Designing a minibinder for a HoxA-like transcriptional regulator

The target is a HoxA-like transcriptional regulator from Haloarculaceae, possibly a single domain of it. The site spans strands near its N-terminus, adjoining loops and nearby helices, and mixes hydrophobic with charged side chains.

Target sequence: MQTAYSGEEGLELLSPDIDVVLLDRRMPVVSGNEVLAQIEEKGLRCRVAMVTAIDPDFDIIEMRVDDYLVKPVTRDDLQEVVDRLYKIREYNDRLRTLTSKKLKRNVLRVEKTDRELQDSDRYQELQDEIERISSNVESLADELDVEKDDLQL

Starting binder, 64 residues: PPPKLPPGVIFHILMDVPSLAAIRAMRARGELSAAEFEERLRDHRANMQIFRYAREIVDEYKAQ

Predicted structure:
Amino acid sequence: MQTAYSGEEGLELLSPDIDVVLLDRRMPVVSGNEVLAQIEEKGLRCRVAMVTAIDPDFDIIEMRVDDYLVKPVTRDDLQEVVDRLYKIREYNDRLRTLTSKKLKRNVLRVEKTDRELQDSDRYQELQDEIERISSNVESLADELDVEKDDLQL
Amino acid sequence: PPPKLPPGVIFHILMDVPSLAAIRAMRARGELSAAEFEERLRDHRANMQIFRYAREIVDEYKAQ
């Protein structure tokens, strides 16, 4: 666990090894939006929850955060947010894998005959993997209350 | 039960939290009213509690 006491310090600690970020909305030197922009620019896959003493306002629509906590924060509230952010990361990782495997399946369907596909143990394994990952993605989406049309990226 | 963090997961906390020394210096310089000083102290304590909870959560996941 790493802790930063300013947005500038936090930007220096960001790395691909970080999975969850708790971000204070009141960062007067480096804004929370600047930290979020840096995460995106660096291609980092960490999930972000905003922590604030202020009730959410409509400006959160423009913020690219995965969750929001209002102080005071209980241990149970924090646990629940951490669990959700971890599930979102897992869901996105599995979606990327699924998309890659579906693309490979489509290439094989164009390049091979039906007989060649039917006779390939490796093609059947690919189909089985796609089925298993698709089922897992649907289960995670249900837990996260994510619309199915978002799964078609 | 909560999901387990996979091996090699790093939990990072990024918060803009002034130190107690910084808050006391602002008060001594007249930059904070008495009410503002008490508000800053309450916010600092709330943030330290969040750091404590986060460390406990990470330690529990690593122990599993």

All structures and outcomes here come from computation, not from measurement. Each design edits the parent, meaning the best binder so far. Residues belong to the binder unless marked as the target's.

1. What consequence does D16A have for binding? Result: Predicted binding becomes stronger, and this design becomes the parent. Asp16 lay against target Met27 and Pro28. The binder's strand now slides by two residues, and Ala16 takes over from Leu14 the backbone hydrogen bonds to target Leu22 and Asp24. A nonpolar side chain probably suits this slot, where a carboxylate would be costly to bury.

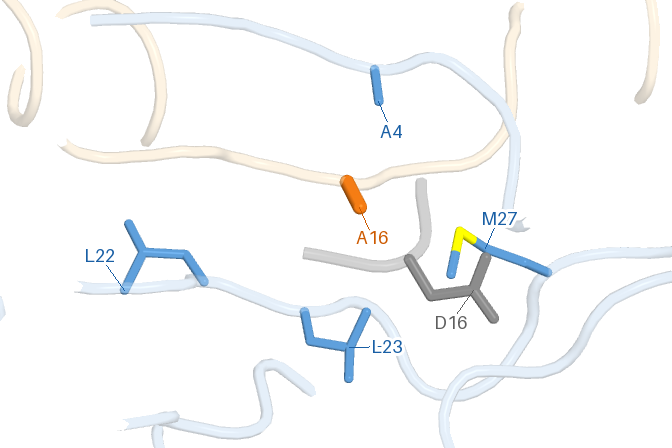
D16A near target Leu22, Leu23 and Met27, with the old binder overlaid on the new pose, the old side chain gray, the new orange and target residues blue. Only one of the repeated predictions is pictured each time, with dashes for its possible hydrogen bonds; the description keeps to bonds found in a majority of the models.

2. Where does P2V land relative to the parent? Result: On par in the prediction, so the parent stays. In the N-terminal loop, Pro2 only grazes target Glu80, whereas valine rests against target Lys87. This peripheral contact seems to matter little.

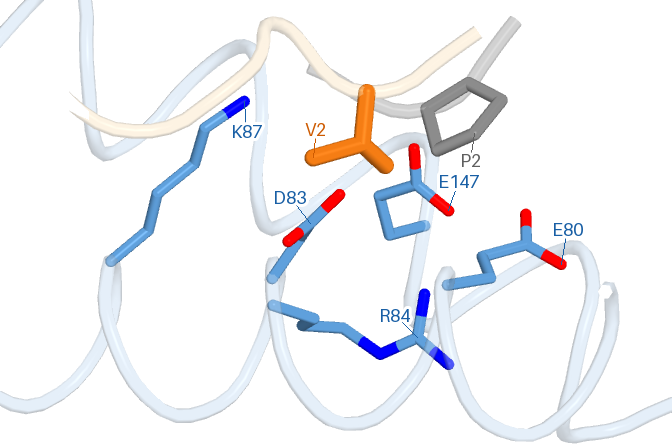
P2V with target Glu80, Asp83 and Lys87.

3. In short, what is the expected effect of H12K with F51E? Result: They are expected to enhance binding, and both carry forward. On the strand, Lys12 keeps histidine's backbone bonds and adds a salt bridge to target Asp17. In the second helix, Glu51 hydrogen-bonds to target Thr3, where phenylalanine simply lay against target Met1 and Thr3. Either new polar contact could account for the gain.

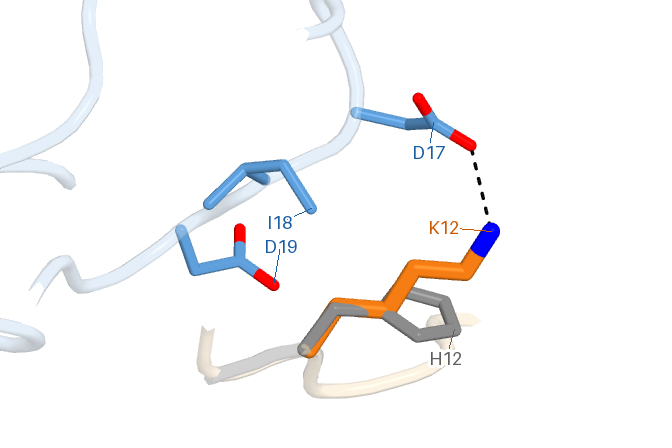
H12K beside target Asp17, Ile18 and Asp19.

4. What do M15F and A16Y do to binding? Result: Predicted binding becomes weaker. Phe15 keeps methionine's contacts, while Tyr16 reaches much further than alanine, to target Gly10, Leu23 and Val35. Just beyond it, Val17 and Ser19 lose backbone bonds to target Ser6 and Tyr5, suggesting that the added bulk lifts the strand's end.

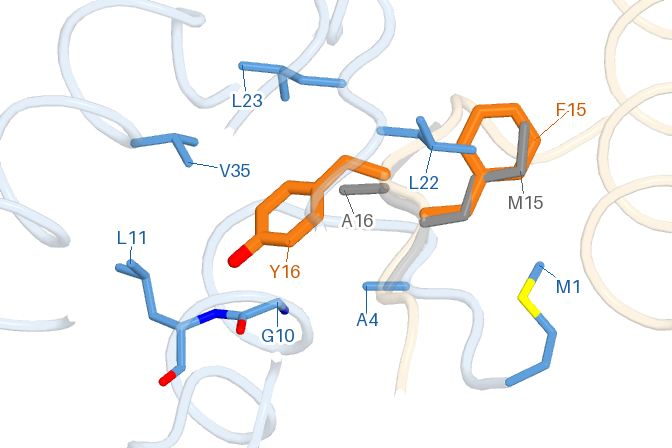
M15F and A16Y among target Met1, Gly10, Leu22, Leu23 and Val35.

5. Where does K12L with A16N rank against the parent? Result: Far below it in predicted binding. Leu12 loses the salt bridge to target Asp17 and pairs with target Val20 and Leu22. Asn16 gives up its backbone bonds to target Leu22 and Asp24 and moves beside target Met27 and Pro28. The strand appears to slip back to its starting alignment, perhaps to bury leucine and expose asparagine.

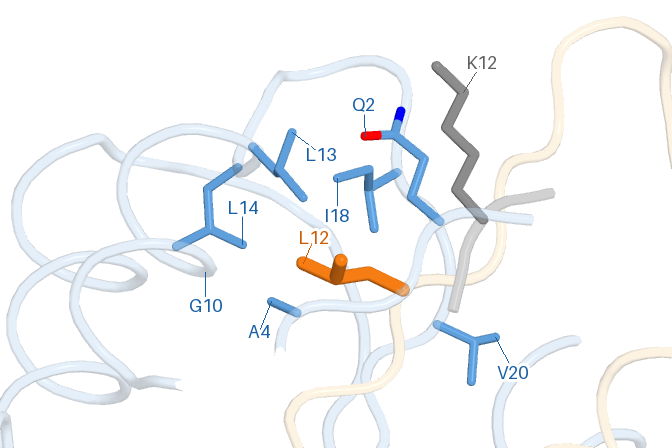
K12L near target Leu13, Leu14, Ile18 and Val20, with the old binder overlaid on the new pose.

6. What effect should we expect from Y53N? Result: Essentially none on predicted binding, and the parent stays. In the second helix, tyrosine touches target Thr74 and Arg75, while asparagine reaches only the arginine. The ring seems dispensable.

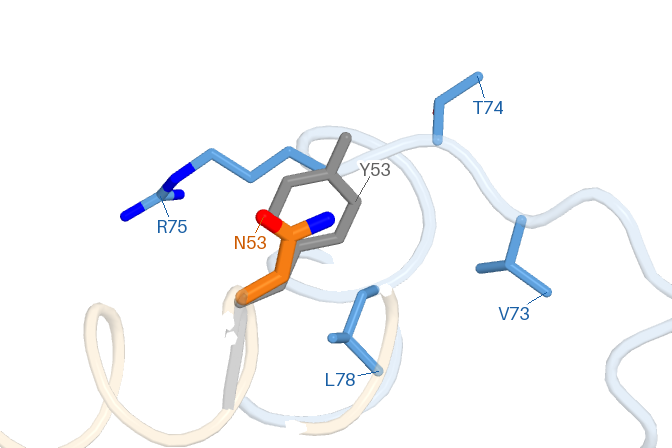
Y53N beside target Thr74 and Arg75.

7. What consequence do K12L and L14P have? Result: Modelled binding becomes far weaker. Leu14 nestled against target Leu13, Leu14 and Ile18 and made backbone bonds to target Val20 and Leu22. The binder now sits differently, with Pro14 by target Asp24 and Met27, and Leu12 away from target Asp17. Proline lacks an amide hydrogen and plausibly breaks the strand pairing, though K12L may contribute.

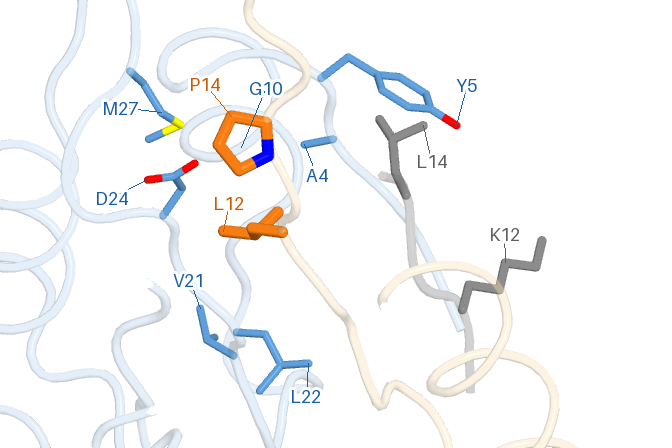
K12L and L14P near target Ala4, Leu22, Asp24 and Met27, with the old binder overlaid on the new pose.

8. Where does R40E land relative to the parent? Result: Below it in the prediction. In the second helix, Arg40 sits near another positive side chain, target Arg26, and glutamate turns this into a salt bridge. However, Glu39 and Asp43 lose their own bridges to that arginine, so the added acid seems to displace useful partners.

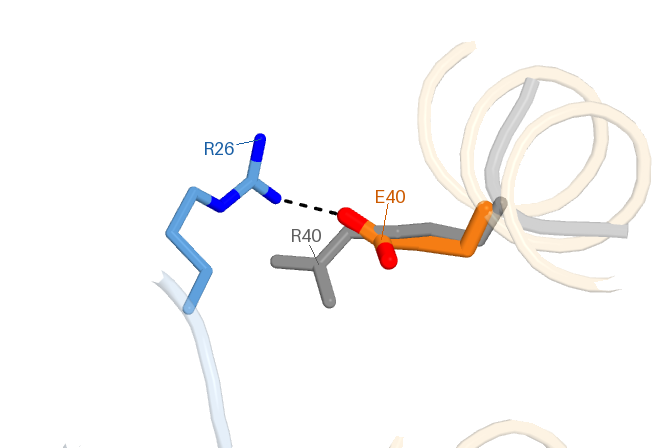
R40E beside target Arg26.

9. Briefly, what is the expected effect of E39L with R55P? Result: They are expected to diminish binding greatly. Leu39 forfeits the salt bridge to target Arg26. Pro55 touches target Met1 as arginine did, but nearby Glu51 switches its hydrogen bond from target Thr3 to target Tyr5. The lost bridge, a helix strained by proline, or both may be responsible.

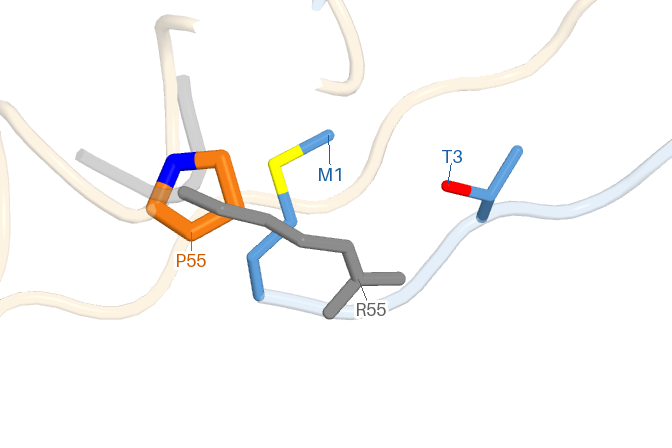
R55P beside target Met1 and Thr3.

10. What do the loop edits P6D and P18I do to binding? Result: Predicted binding is about unchanged, and neither is kept. Pro6 only brushes target Tyr86, whereas Asp6 bridges to target Arg94 but also approaches target Glu90, so attraction and repulsion may cancel. Ile18 exchanges proline's contacts with target Asp24 and Met27 for target Pro28.

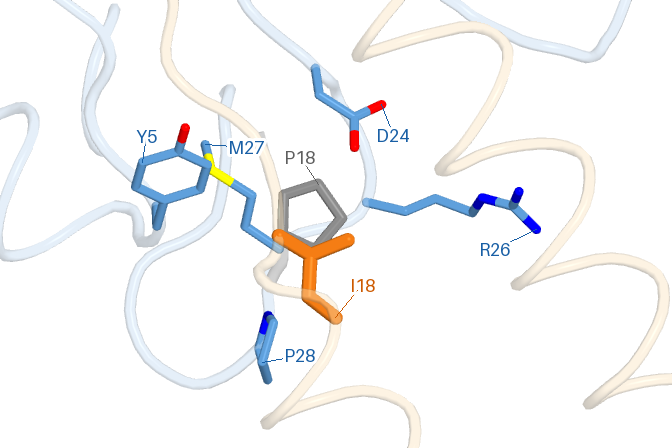
P18I near target Asp24, Met27 and Pro28.

11. Where does A16M with Y53E rank? Result: Level with the parent in the prediction, so neither carries forward. Met16 keeps alanine's backbone bonds and extends to target Gly10, Leu23 and Val35, but Val17 loses its backbone bond to target Ser6. Glu53 retains contact with target Arg75 but not Thr74. There seems to be room for a flexible nonpolar side chain at position 16, without evident benefit.

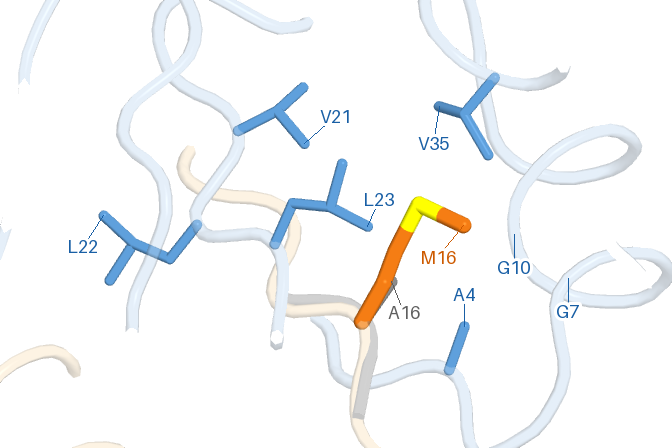
A16M among target Gly7, Gly10, Leu23 and Val35.

12. What is the expected effect of Y61Q? Result: It is expected to have little effect, and the parent stays. Near the end of the second helix, tyrosine hydrogen-bonds to target Asp83, while glutamine finds no lasting partner. That bond apparently contributes little.

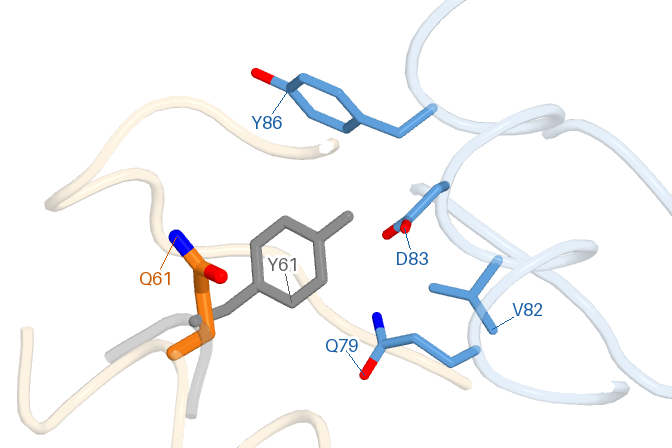
Y61Q near target Gln79, Val82 and Asp83.

13. What consequence do F11P and K12H have? Result: Predicted binding becomes stronger, making this the new parent. In the loop before the strand, Pro11 keeps phenylalanine's contacts with target Val82 and Tyr86 but not Asp19 and Val20. His12 trades the salt bridge with target Asp17 for a hydrogen bond to its backbone, and Leu5 settles against target Asp83 and Lys87. Proline may stiffen the loop helpfully, though neither edit is tested alone.

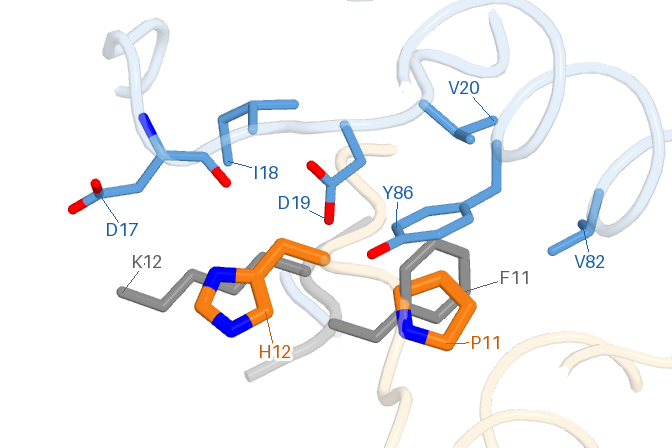
F11P and K12H with target Asp17, Asp19, Val82 and Tyr86.

14. Where does L14W with E51L land? Result: Below the parent in predicted binding. Trp14 keeps the strand pairing and reaches target Ala4, Gly10 and Val21, but Val17 loses its backbone bond to target Ser6. Leu51 cannot make glutamate's hydrogen bonds to target Thr3 and Tyr5. Crowding or the missing polar contacts could explain the drop.

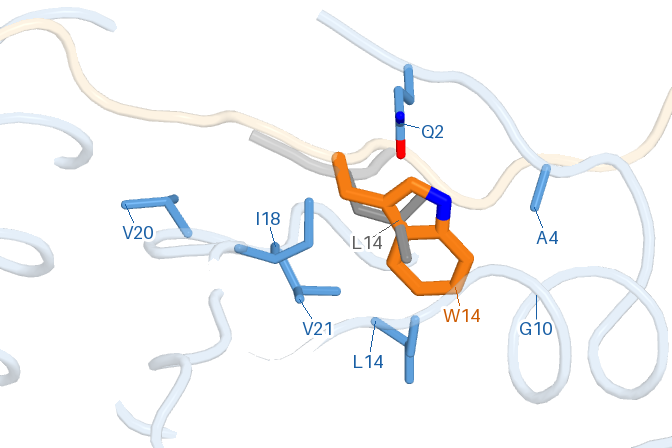
L14W among target Ala4, Gly10, Ile18 and Val21.

15. In brief, what should we expect from H12N? Result: No real change in predicted binding, so histidine stays. Asparagine reproduces its hydrogen bonds to target Asp17, Asp19 and Val20 and also touches target Ile18. A smaller polar residue appears sufficient here.

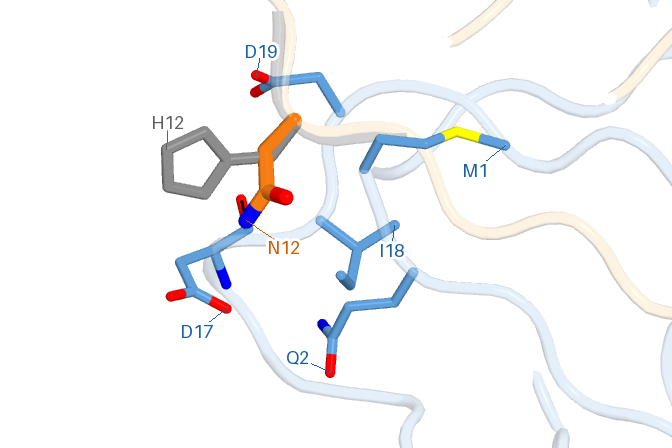
H12N beside target Asp17, Ile18 and Asp19.

16. What do E56R and E60D do to binding? Result: Modelled binding is about the same, and the parent stays. Both glutamates of the second helix bridged to target Arg75. Asp60 preserves its bridge, while Arg56 puts a positive charge beside that arginine. One acidic partner may be enough.

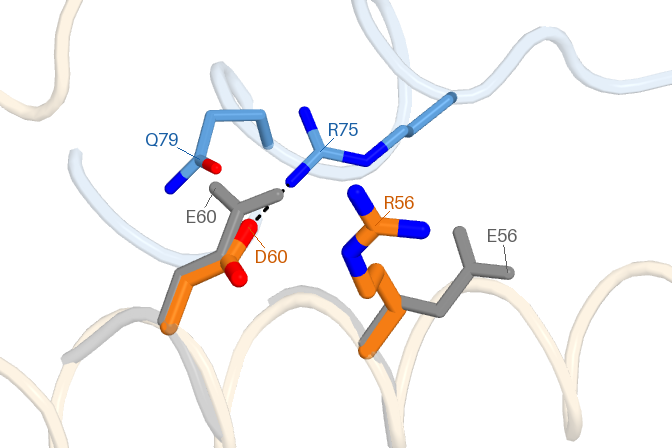
E56R and E60D near target Arg75 and Gln79.

17. Where does M15R with I50R land relative to the parent? Result: Far below it in the prediction. Arg15 keeps methionine's backbone bonds but brings charge against target Met1 and Leu22. In the second helix, Arg50 loses isoleucine's contacts with target Val73 and Leu78 and lies near the positive target Lys71. Both edits put charge at hydrophobic contacts, a likely cause of the loss.

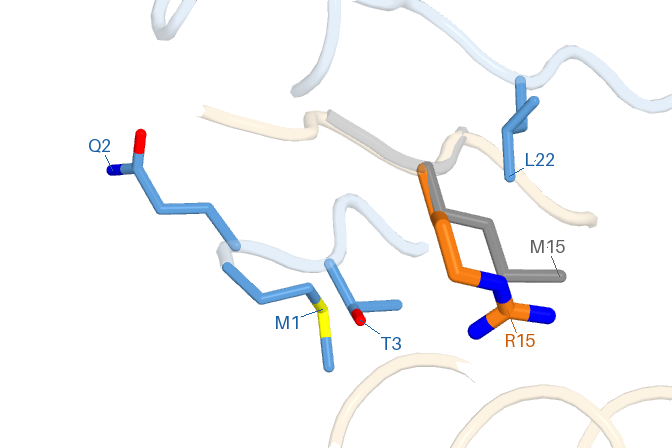
M15R beside target Met1, Thr3 and Leu22.

The best overall is design 13, which carries F11P, D16A and F51E, with position 12 back to histidine. It is predicted to bind far better than the start, and its modelled interface is a confident one.

Final sequence: PPPKLPPGVIPHILMAVPSLAAIRAMRARGELSAAEFEERLRDHRANMQIERYAREIVDEYKAQ

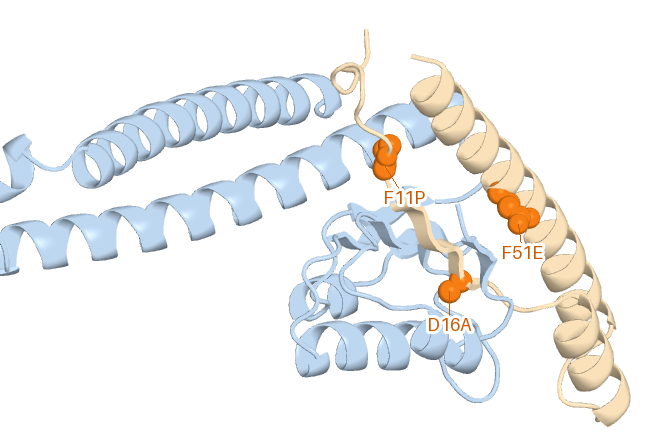
The final complex, with the target pale blue, the binder pale orange and side chains that differ from the start as orange spheres.

The predictions favor a binder whose residues 12 to 17 form a strand, bonded through its backbone to target Gln2, Ala4 and Ser6 on one side and target Asp19 to Asp24 on the other. They favor a polar residue at 12, such as histidine, asparagine or lysine, moderate hydrophobic side chains at 13 to 15, and alanine at 16, where methionine also seems tolerated. Just before the strand, proline at 11 fits against target Val82 and Tyr86.

Along the second helix, the favored pattern has Glu39 and Asp43 facing target Arg26, hydrophobic Ile50 against target Val73 and Leu78, and Glu51 bonding to target Thr3 and Tyr5. Positions 2, 53 and 61 accept the substitutions tried. The predictions disfavor aspartate at 16 and glutamate at 40. On the less certain evidence of paired edits, they also disfavor proline within the strand or helix, aromatic bulk at 14 to 16, asparagine at 16, leucine at 12, 39 or 51, and arginine at 15 or 50.